User: A loop tyrosine stands out at this site on the bacterial plasmid maintenance system killer protein, with side chains of an 86-residue minibinder gathered around it.

Target: MIINFKCKETEKVFKGEHSKKFSPDVAKTGKRKLDMLHASYKEQDLRVPPANRFEKLQGDLKGFYSIRINDQFRLIFQFRDGNAYNAYIDDYHK

Starting binder: QYEDFEEYAEEYLGYEATAEEIRHYISRMELSLEKGDTDRANYWIFQMEVLIYAGRGKELSDERRELLEEGAGAIARLLAKLEEQQ

Here is the predicted structure of the unmutated complex.
């Protein structure tokens, strides 16, 4: 289950509320990925579908994971003991 | 509940789930019902429905076909139990 968010705009997306930061298309797909994260019991649950591009992050984001929203945005989070922490949508493409 | 079934199914087009992945989905559906977590149960049922749809009309191994049929049977059982609670 998602326990908390790093970003208020991401929390709005999860609640189905309007976000000024994310386009309607990003918010729609983002909510779908957030629902998937919220339903997950283990990080392994997020390896399917492969379109998630499930990844363990490194460097400054060591201990975080990501799954793909589209070519530009990813959902980034920590996951332990069946719970997700510090979830946020971010631009992963420059 | 999930309005965009076809959009969900799009991420599975061309995807061939392994027997391990199919068994994993069945396990998640059953676990969610055992815990009484209706929201998670409905999510995993929906995902199994998407997986079955993505495999529709494809040439599947007998093992994979049997597992998808087992998943469909599990969906029917779980939906019947959920409806009895209304």
């Amino acid at each position: 289950m998602i326990i908390n968010f790093k970003c208020k705009e991401t929390e709005k997306v999860f609640k189905g509320e309007h976000s000024k930061k994310f386009s309607p298309d990003v918010a729609k797909t983002g909510k779908r990925k957030l629902d998937m994260l919220h339903a997950s019991y283990k990080e392994q649950d997020l390896r399917v579908p492969p379109a998630n591009r499930f990844e363990k992050l490194q460097g400054d984001l060591k201990g975080f994971y990501s799954i793909r929203i589209n070519d530009q945005f990813r959902l980034i989070f920590q996951f332990r003991d069946g719970n997700a922490y510090n979830a946020y949508i971010d631009d992963y493409h420059k | 509940q999930y309005e965009d079934f076809e959009e969900y199914a799009e991420e599975y087009l061309g995807y061939e789930a392994t027997a391990e992945e199919i068994r994993h989905y069945i396990s998640r559906m059953e676990l969610s019902l055992e815990k009484g977590d209706t929201d998670r149960a409905n999510y995993w049922i929906f995902q199994m429905e998407v997986l079955i749809y993505a495999g529709r009309g494809k040439e599947l191994s007998d093992e994979r076909r049997e597992l998808l049929e087992e998943g469909a049977g599990a969906i029917a059982r779980l939906l019947a139990k959920l409806e009895e609670q209304q």

How do they meet?

Expert: That is the target's Tyr41. Binder helix 1 faces the target's basic Lys28, Arg32 and Lys33, helix 2 covers its Tyr41 and Asp45, and helix 3 lies over its Met36 and Ala39. All structures and binding outcomes here are computational estimates, and none has been measured.

User: The first candidate swaps binder Tyr12 to Trp, Arg28 to Phe and Lys35 to Trp. On the target, Tyr12 touches Val48 and Pro49, the others touch Tyr41, and Arg28 also salt-bridges Asp45. Upgrade, downgrade or lateral move?

Expert: A predicted downgrade, so the start remains the working design. Trp12 keeps similar contacts, Phe28 cannot form the salt bridge, and Trp35 finds no lasting partner. Binder His24 also loses its hydrogen bond to target Asp45, so leaving that carboxylate unpaired may be costly.

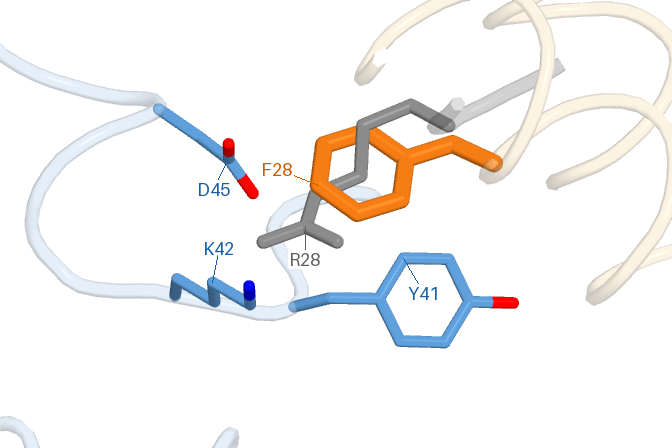
Arg28 to Phe, with the old side chain gray, the new one orange, and target Tyr41, Lys42 and Asp45 blue. Here and below, any dashes link polar atoms that lie close in one sampled model; the discussion ignores those that don't recur across predictions.

User: What's the verdict on Tyr8 to Leu, Leu31 to Met and Arg40 to Met? On the target, Tyr8 meets Arg32, Leu31 meets Tyr41, and Arg40 meets Met1, Ala39 and Tyr41.

Expert: Unfavorable, with weaker predicted binding. The candidate cannot be placed reliably on the target, so contacts offer no explanation.

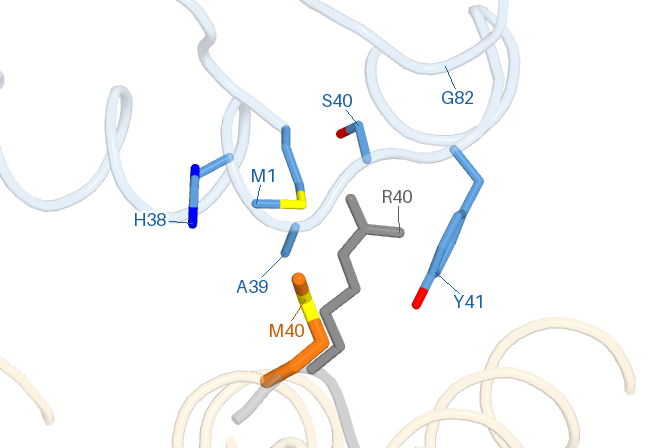
Arg40 to Met near target Met1, Ala39 and Tyr41.

User: Take Glu7 to Ala, Glu21 to Val and Leu31 to Arg. Glu7 salt-bridges target Lys28 and Arg32, Glu21 grazes target Val48, and Leu31 touches target Tyr41. Help, hindrance or neither?

Expert: A help, as modelled, and this becomes the working design. Ala7 rests against target Arg32, Val21 against target Val48, and Arg31 against target Tyr41. Better nonpolar contact may outweigh the lost salt bridges, though no swap is isolated.

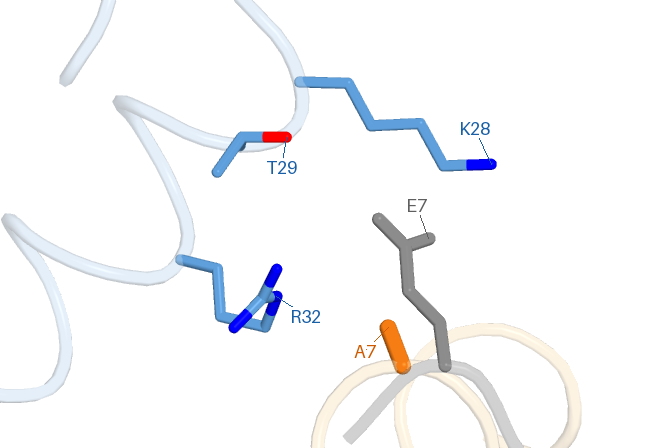
Glu7 to Ala near target Lys28, Thr29 and Arg32.

User: Tyr43, on helix 3, lies against target Met36 and Ala39. Does Tyr43 to Phe change binding?

Expert: No, predicted binding stays about the same, and the swap is not kept. Phe43 retains those contacts and adds target Asp35, suggesting the hydroxyl contributes little.

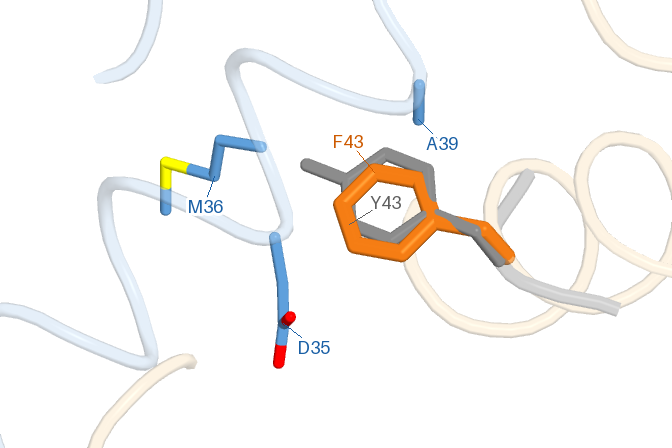
Tyr43 to Phe beside target Asp35, Met36 and Ala39.

User: What happens with Lys35 to Glu plus Tyr43 to Phe? Lys35, on helix 2, now only brushes target Tyr41.

Expert: Predicted binding goes up, and both swaps join the working design. Glu35 lies against target Tyr41 and hydrogen-bonds to it, while binder Ser32 loses its own bond there. Binder Arg40 gains hydrogen bonds to the target backbone at His38 and Ala39. Since Phe43 alone changes little, Glu35 probably drives the gain, its carboxylate being a natural partner for a tyrosine hydroxyl.

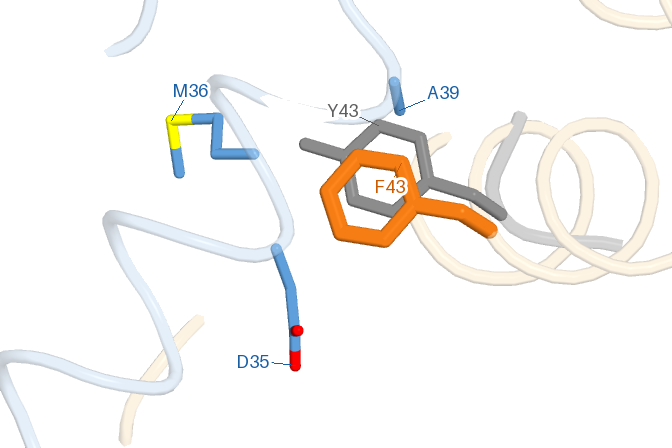
Tyr43 to Phe with target Asp35, Met36 and Ala39.

User: Is Glu11 to Ser with Trp44 to Tyr expected to enhance or reduce affinity? Glu11 salt-bridges target Arg32 and Lys33, while Trp44 hydrogen-bonds to the target's Ala39 backbone and touches its Asp45.

Expert: It is expected to reduce it sharply. No dependable bound arrangement emerges. Serine lacks glutamate's charge and reach, and tyrosine may not reproduce the indole's hydrogen bond, so either could be responsible.

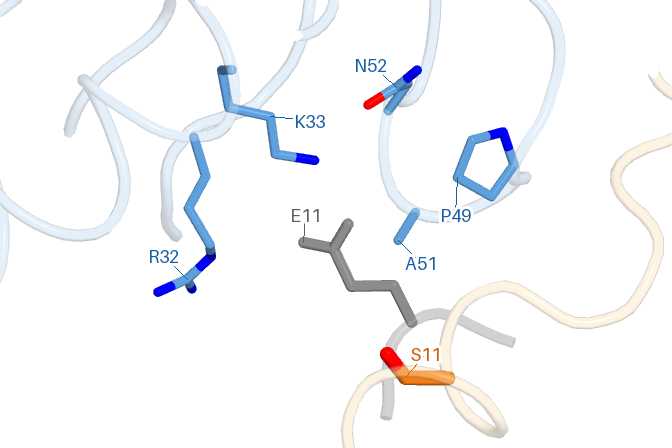
Glu11 to Ser near target Arg32, Lys33, Pro49 and Ala51.

User: On helix 2, Arg28 and Arg31 both touch target Tyr41, and Arg28 pairs with target Asp45. Is Arg28 to Glu with Arg31 to Tyr a step up, down or sideways?

Expert: A large predicted step down. Tyr31 still touches target Tyr41, but binder Glu35 loses hold of it. Glu28 puts a negative charge beside target Asp45, probably turning attraction into repulsion.

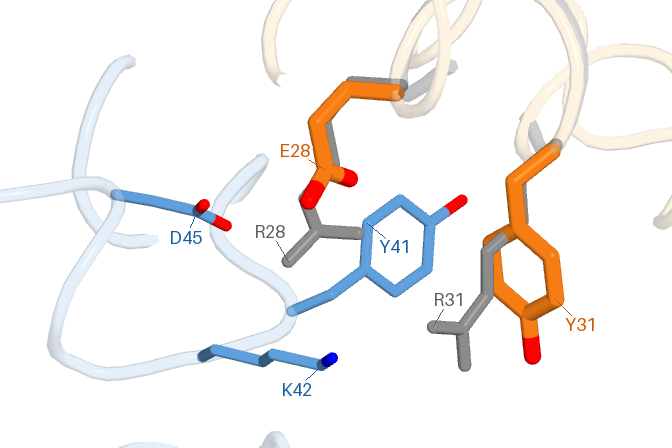
Arg28 to Glu and Arg31 to Tyr near target Tyr41, Lys42 and Asp45.

User: Tyr25, also on helix 2, leans on target Val48. What's the verdict on Tyr25 to Phe?

Expert: Unfavorable: computed binding weakens. Phe25 hardly reaches that valine, binder Tyr8 loses target Met36, and binder Glu11 loses target Pro49. The hydroxyl may help seat the ring and its surroundings.

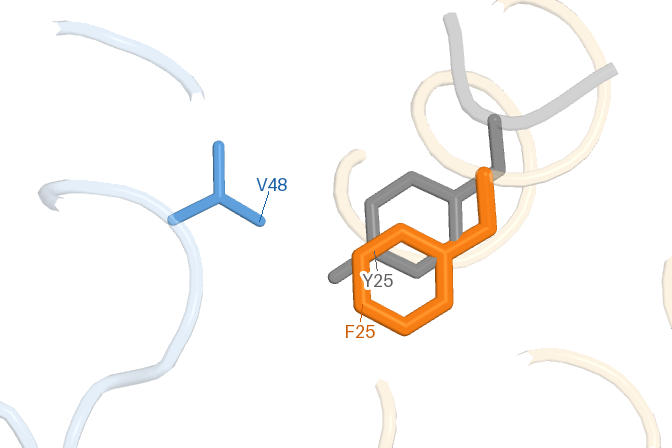
Tyr25 to Phe beside target Val48.

User: Tyr12 covers target Val48 and Pro49, and Glu35 hydrogen-bonds to target Tyr41. Are Tyr12 to Gln and Glu35 to Ile together a help, a hindrance or neither?

Expert: A predicted hindrance. The binder shifts, Gln12 only skims target Pro49, and Ile35 touches target Tyr41 without a hydrogen bond. Binder Glu11 also loses its salt bridge to target Lys33. Losing either the aromatic cover or the polar partner could explain it.

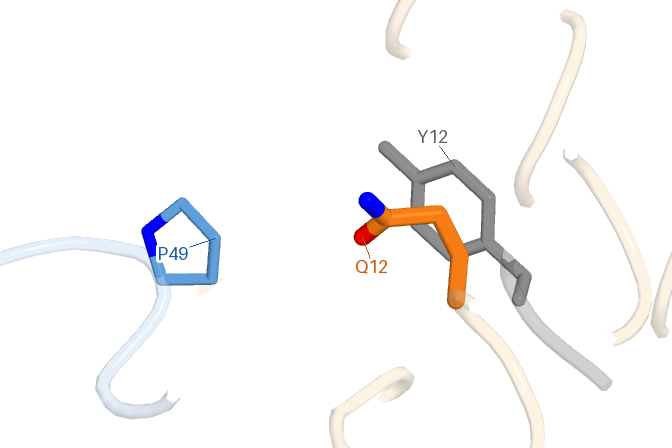
Tyr12 to Gln near target Pro49, with the old binder laid onto the new pose.

User: Does binding change on reverting Arg31 to Leu and Phe43 to Tyr? Arg31 touches target Tyr41, and Phe43 touches target Asp35, Met36 and Ala39.

Expert: No, it is predicted to stay about level, so the working design keeps Arg31 and Phe43. Leu31 still meets target Tyr41, and Tyr43 gives up only target Asp35. Both positions seem to supply packing that either residue can provide.

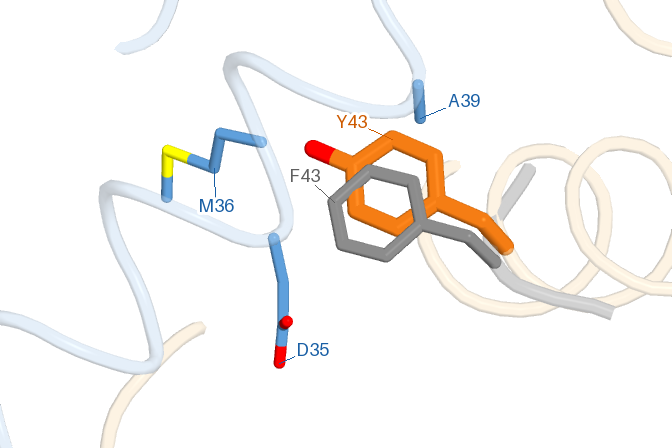
Phe43 to Tyr beside target Asp35, Met36 and Ala39.

User: Arg40, on helix 3, hydrogen-bonds to the target backbone at His38 and Ala39 and lies against its Ala39 and Tyr41. What happens with Arg40 to Tyr?

Expert: Predicted binding falls steeply. Tyr40 keeps the bond to target His38, but loses the bond to Ala39 and the contact with Tyr41. Binder Arg28 also loses its salt bridge. A rigid ring probably cannot match arginine's ability to reach along the backbone carbonyls.

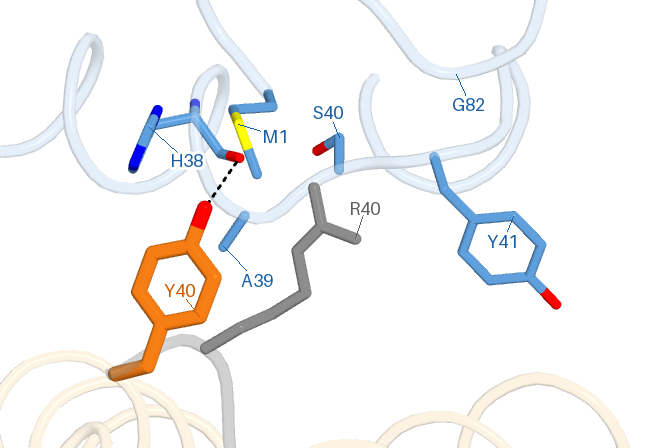
Arg40 to Tyr near target His38, Ala39, Ser40 and Tyr41.

User: Consider Asp4 to Glu, Tyr8 to Arg and Arg40 to Asp. Asp4 grazes target Lys28, Tyr8 touches target Arg32 and Met36, and Arg40 holds that same backbone. Enhancing or reducing?

Expert: Expected to be strongly reducing. No trustworthy pose is available to explain it, but aspartate cannot donate hydrogen bonds to carbonyls, and Arg8 would bring positive charge to a basic patch.

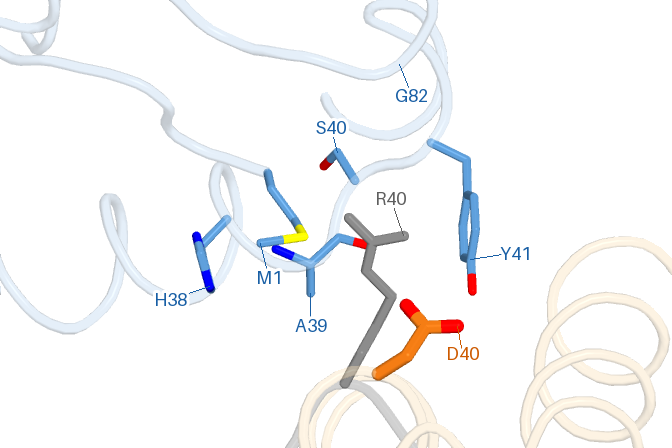
Arg40 to Asp near target His38, Ala39 and Tyr41, with the variant laid onto the earlier design's pose.

User: And Tyr8 to Arg alone, replacing the ring against target Arg32 and Met36: upgrade, downgrade or lateral move?

Expert: A predicted downgrade. Arg8 loses target Met36 and sits against target Arg32, where like charges probably repel. The drop is smaller than the previous candidate's, suggesting that Glu4, Asp40 or both add harm there.

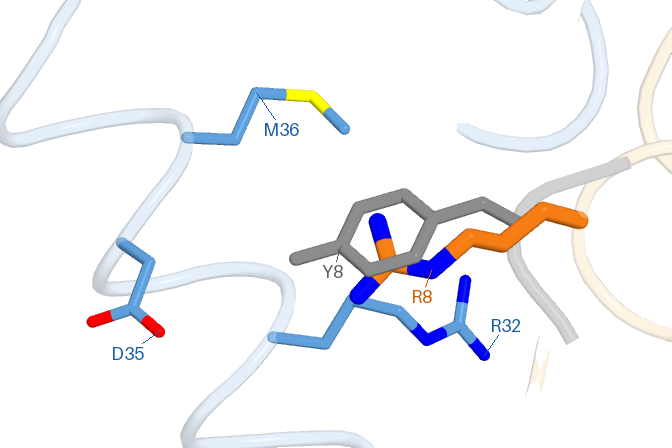
Tyr8 to Arg near target Arg32, Asp35 and Met36.

User: What's the verdict on Glu11 to Ala, Glu35 to Asp and Asp37 to Glu? Glu11 pairs with target Arg32 and Lys33, Glu35 bonds to target Tyr41, and Asp37, in a loop, has no regular target partner.

Expert: Very unfavorable, with much weaker computed binding. Ala11 loses the salt bridges, binder Asp35 keeps the hydrogen bond but not the packing, and Glu37 just brushes target Met1. Lost charge pairing at position 11 is a plausible cause, though not isolated.

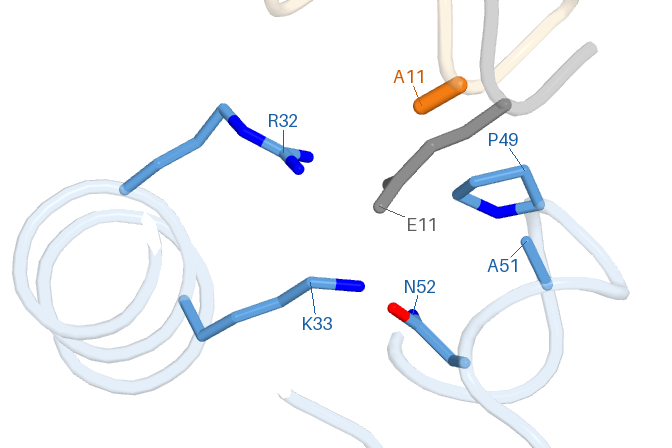
Glu11 to Ala near target Arg32, Lys33, Pro49 and Ala51.

User: Tyr15, in a binder loop, rests on target Val48 and Pro50. Is Tyr15 to Met a help, a hindrance or neither?

Expert: A hindrance, as modelled. Met15 touches the same residues, so the contacts don't explain it. Perhaps a flat ring fits against proline better than a flexible chain does.

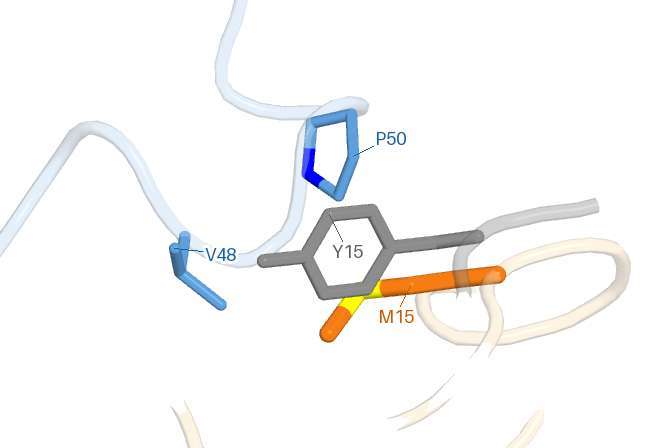
Tyr15 to Met beside target Val48 and Pro50.

User: His24, on helix 2, hydrogen-bonds to target Asp45. Does His24 to Thr change binding?

Expert: Yes, predicted binding goes up, and Thr24 enters the working design. It scarcely reaches target Asp45, while binder Arg40 trades its backbone bond at target His38 for one at Ser40. The contacts give no clear reason, though a smaller side chain may ease the fit.

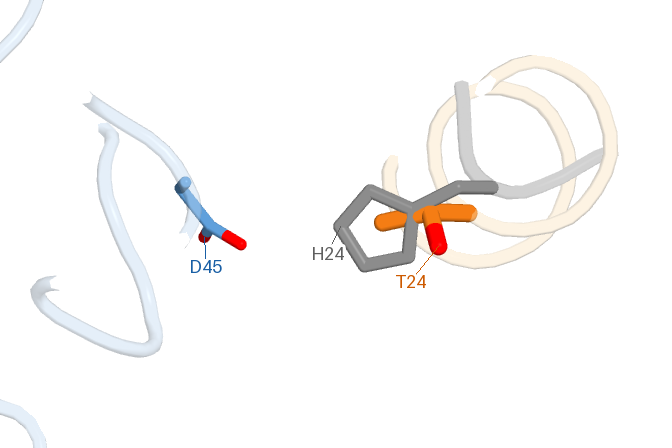
His24 to Thr beside target Asp45.

User: Which design comes out best overall?

Expert: The one carrying Glu7 to Ala, Glu21 to Val, His24 to Thr, Leu31 to Arg, Lys35 to Glu and Tyr43 to Phe. It is predicted to bind far better than the start, with a confidently modelled interface.

Final binder: QYEDFEAYAEEYLGYEATAEVIRTYISRMERSLEEGDTDRANFWIFQMEVLIYAGRGKELSDERRELLEEGAGAIARLLAKLEEQQ

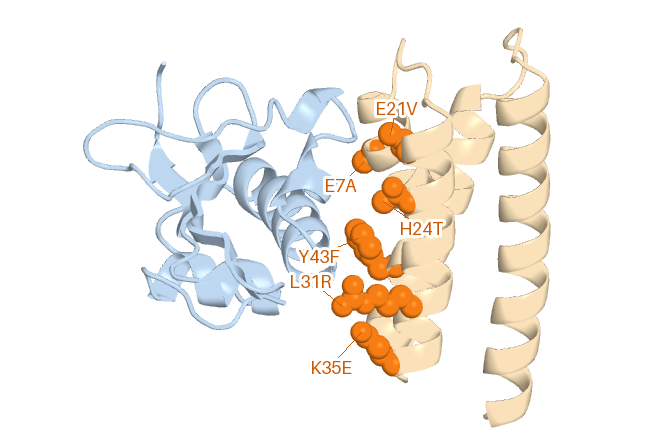
The final complex, with the target pale blue, the binder pale orange and side chains that differ from the start as orange spheres.

User: What does this target want from a binder?

Expert: The predictions favor complementary charges, with binder Glu11 facing target Arg32 and Lys33, and binder Arg28 facing target Asp45. Around target Tyr41, they favor a hydrogen-bonding glutamate at binder position 35 and an arginine at 40 that reaches the nearby backbone. Binder Trp44 also bonds to that backbone, though its role, like those of Glu11 and Arg28, is inferred from combined swaps.

They also favor binder tyrosines at 12, 15 and 25, with Val21, over the target's nonpolar Val48, Pro49 and Pro50, and binder Tyr8 against target Arg32 and Met36. Smaller side chains suit binder positions 7 and 24, while 31 accepts leucine or arginine and 43 accepts phenylalanine or tyrosine.

They disfavor placing like charges beside target Arg32 or Asp45, shortening binder Glu11, and replacing binder Arg40 or the tyrosines at 8, 15 and 25, even when the substitute looks conservative.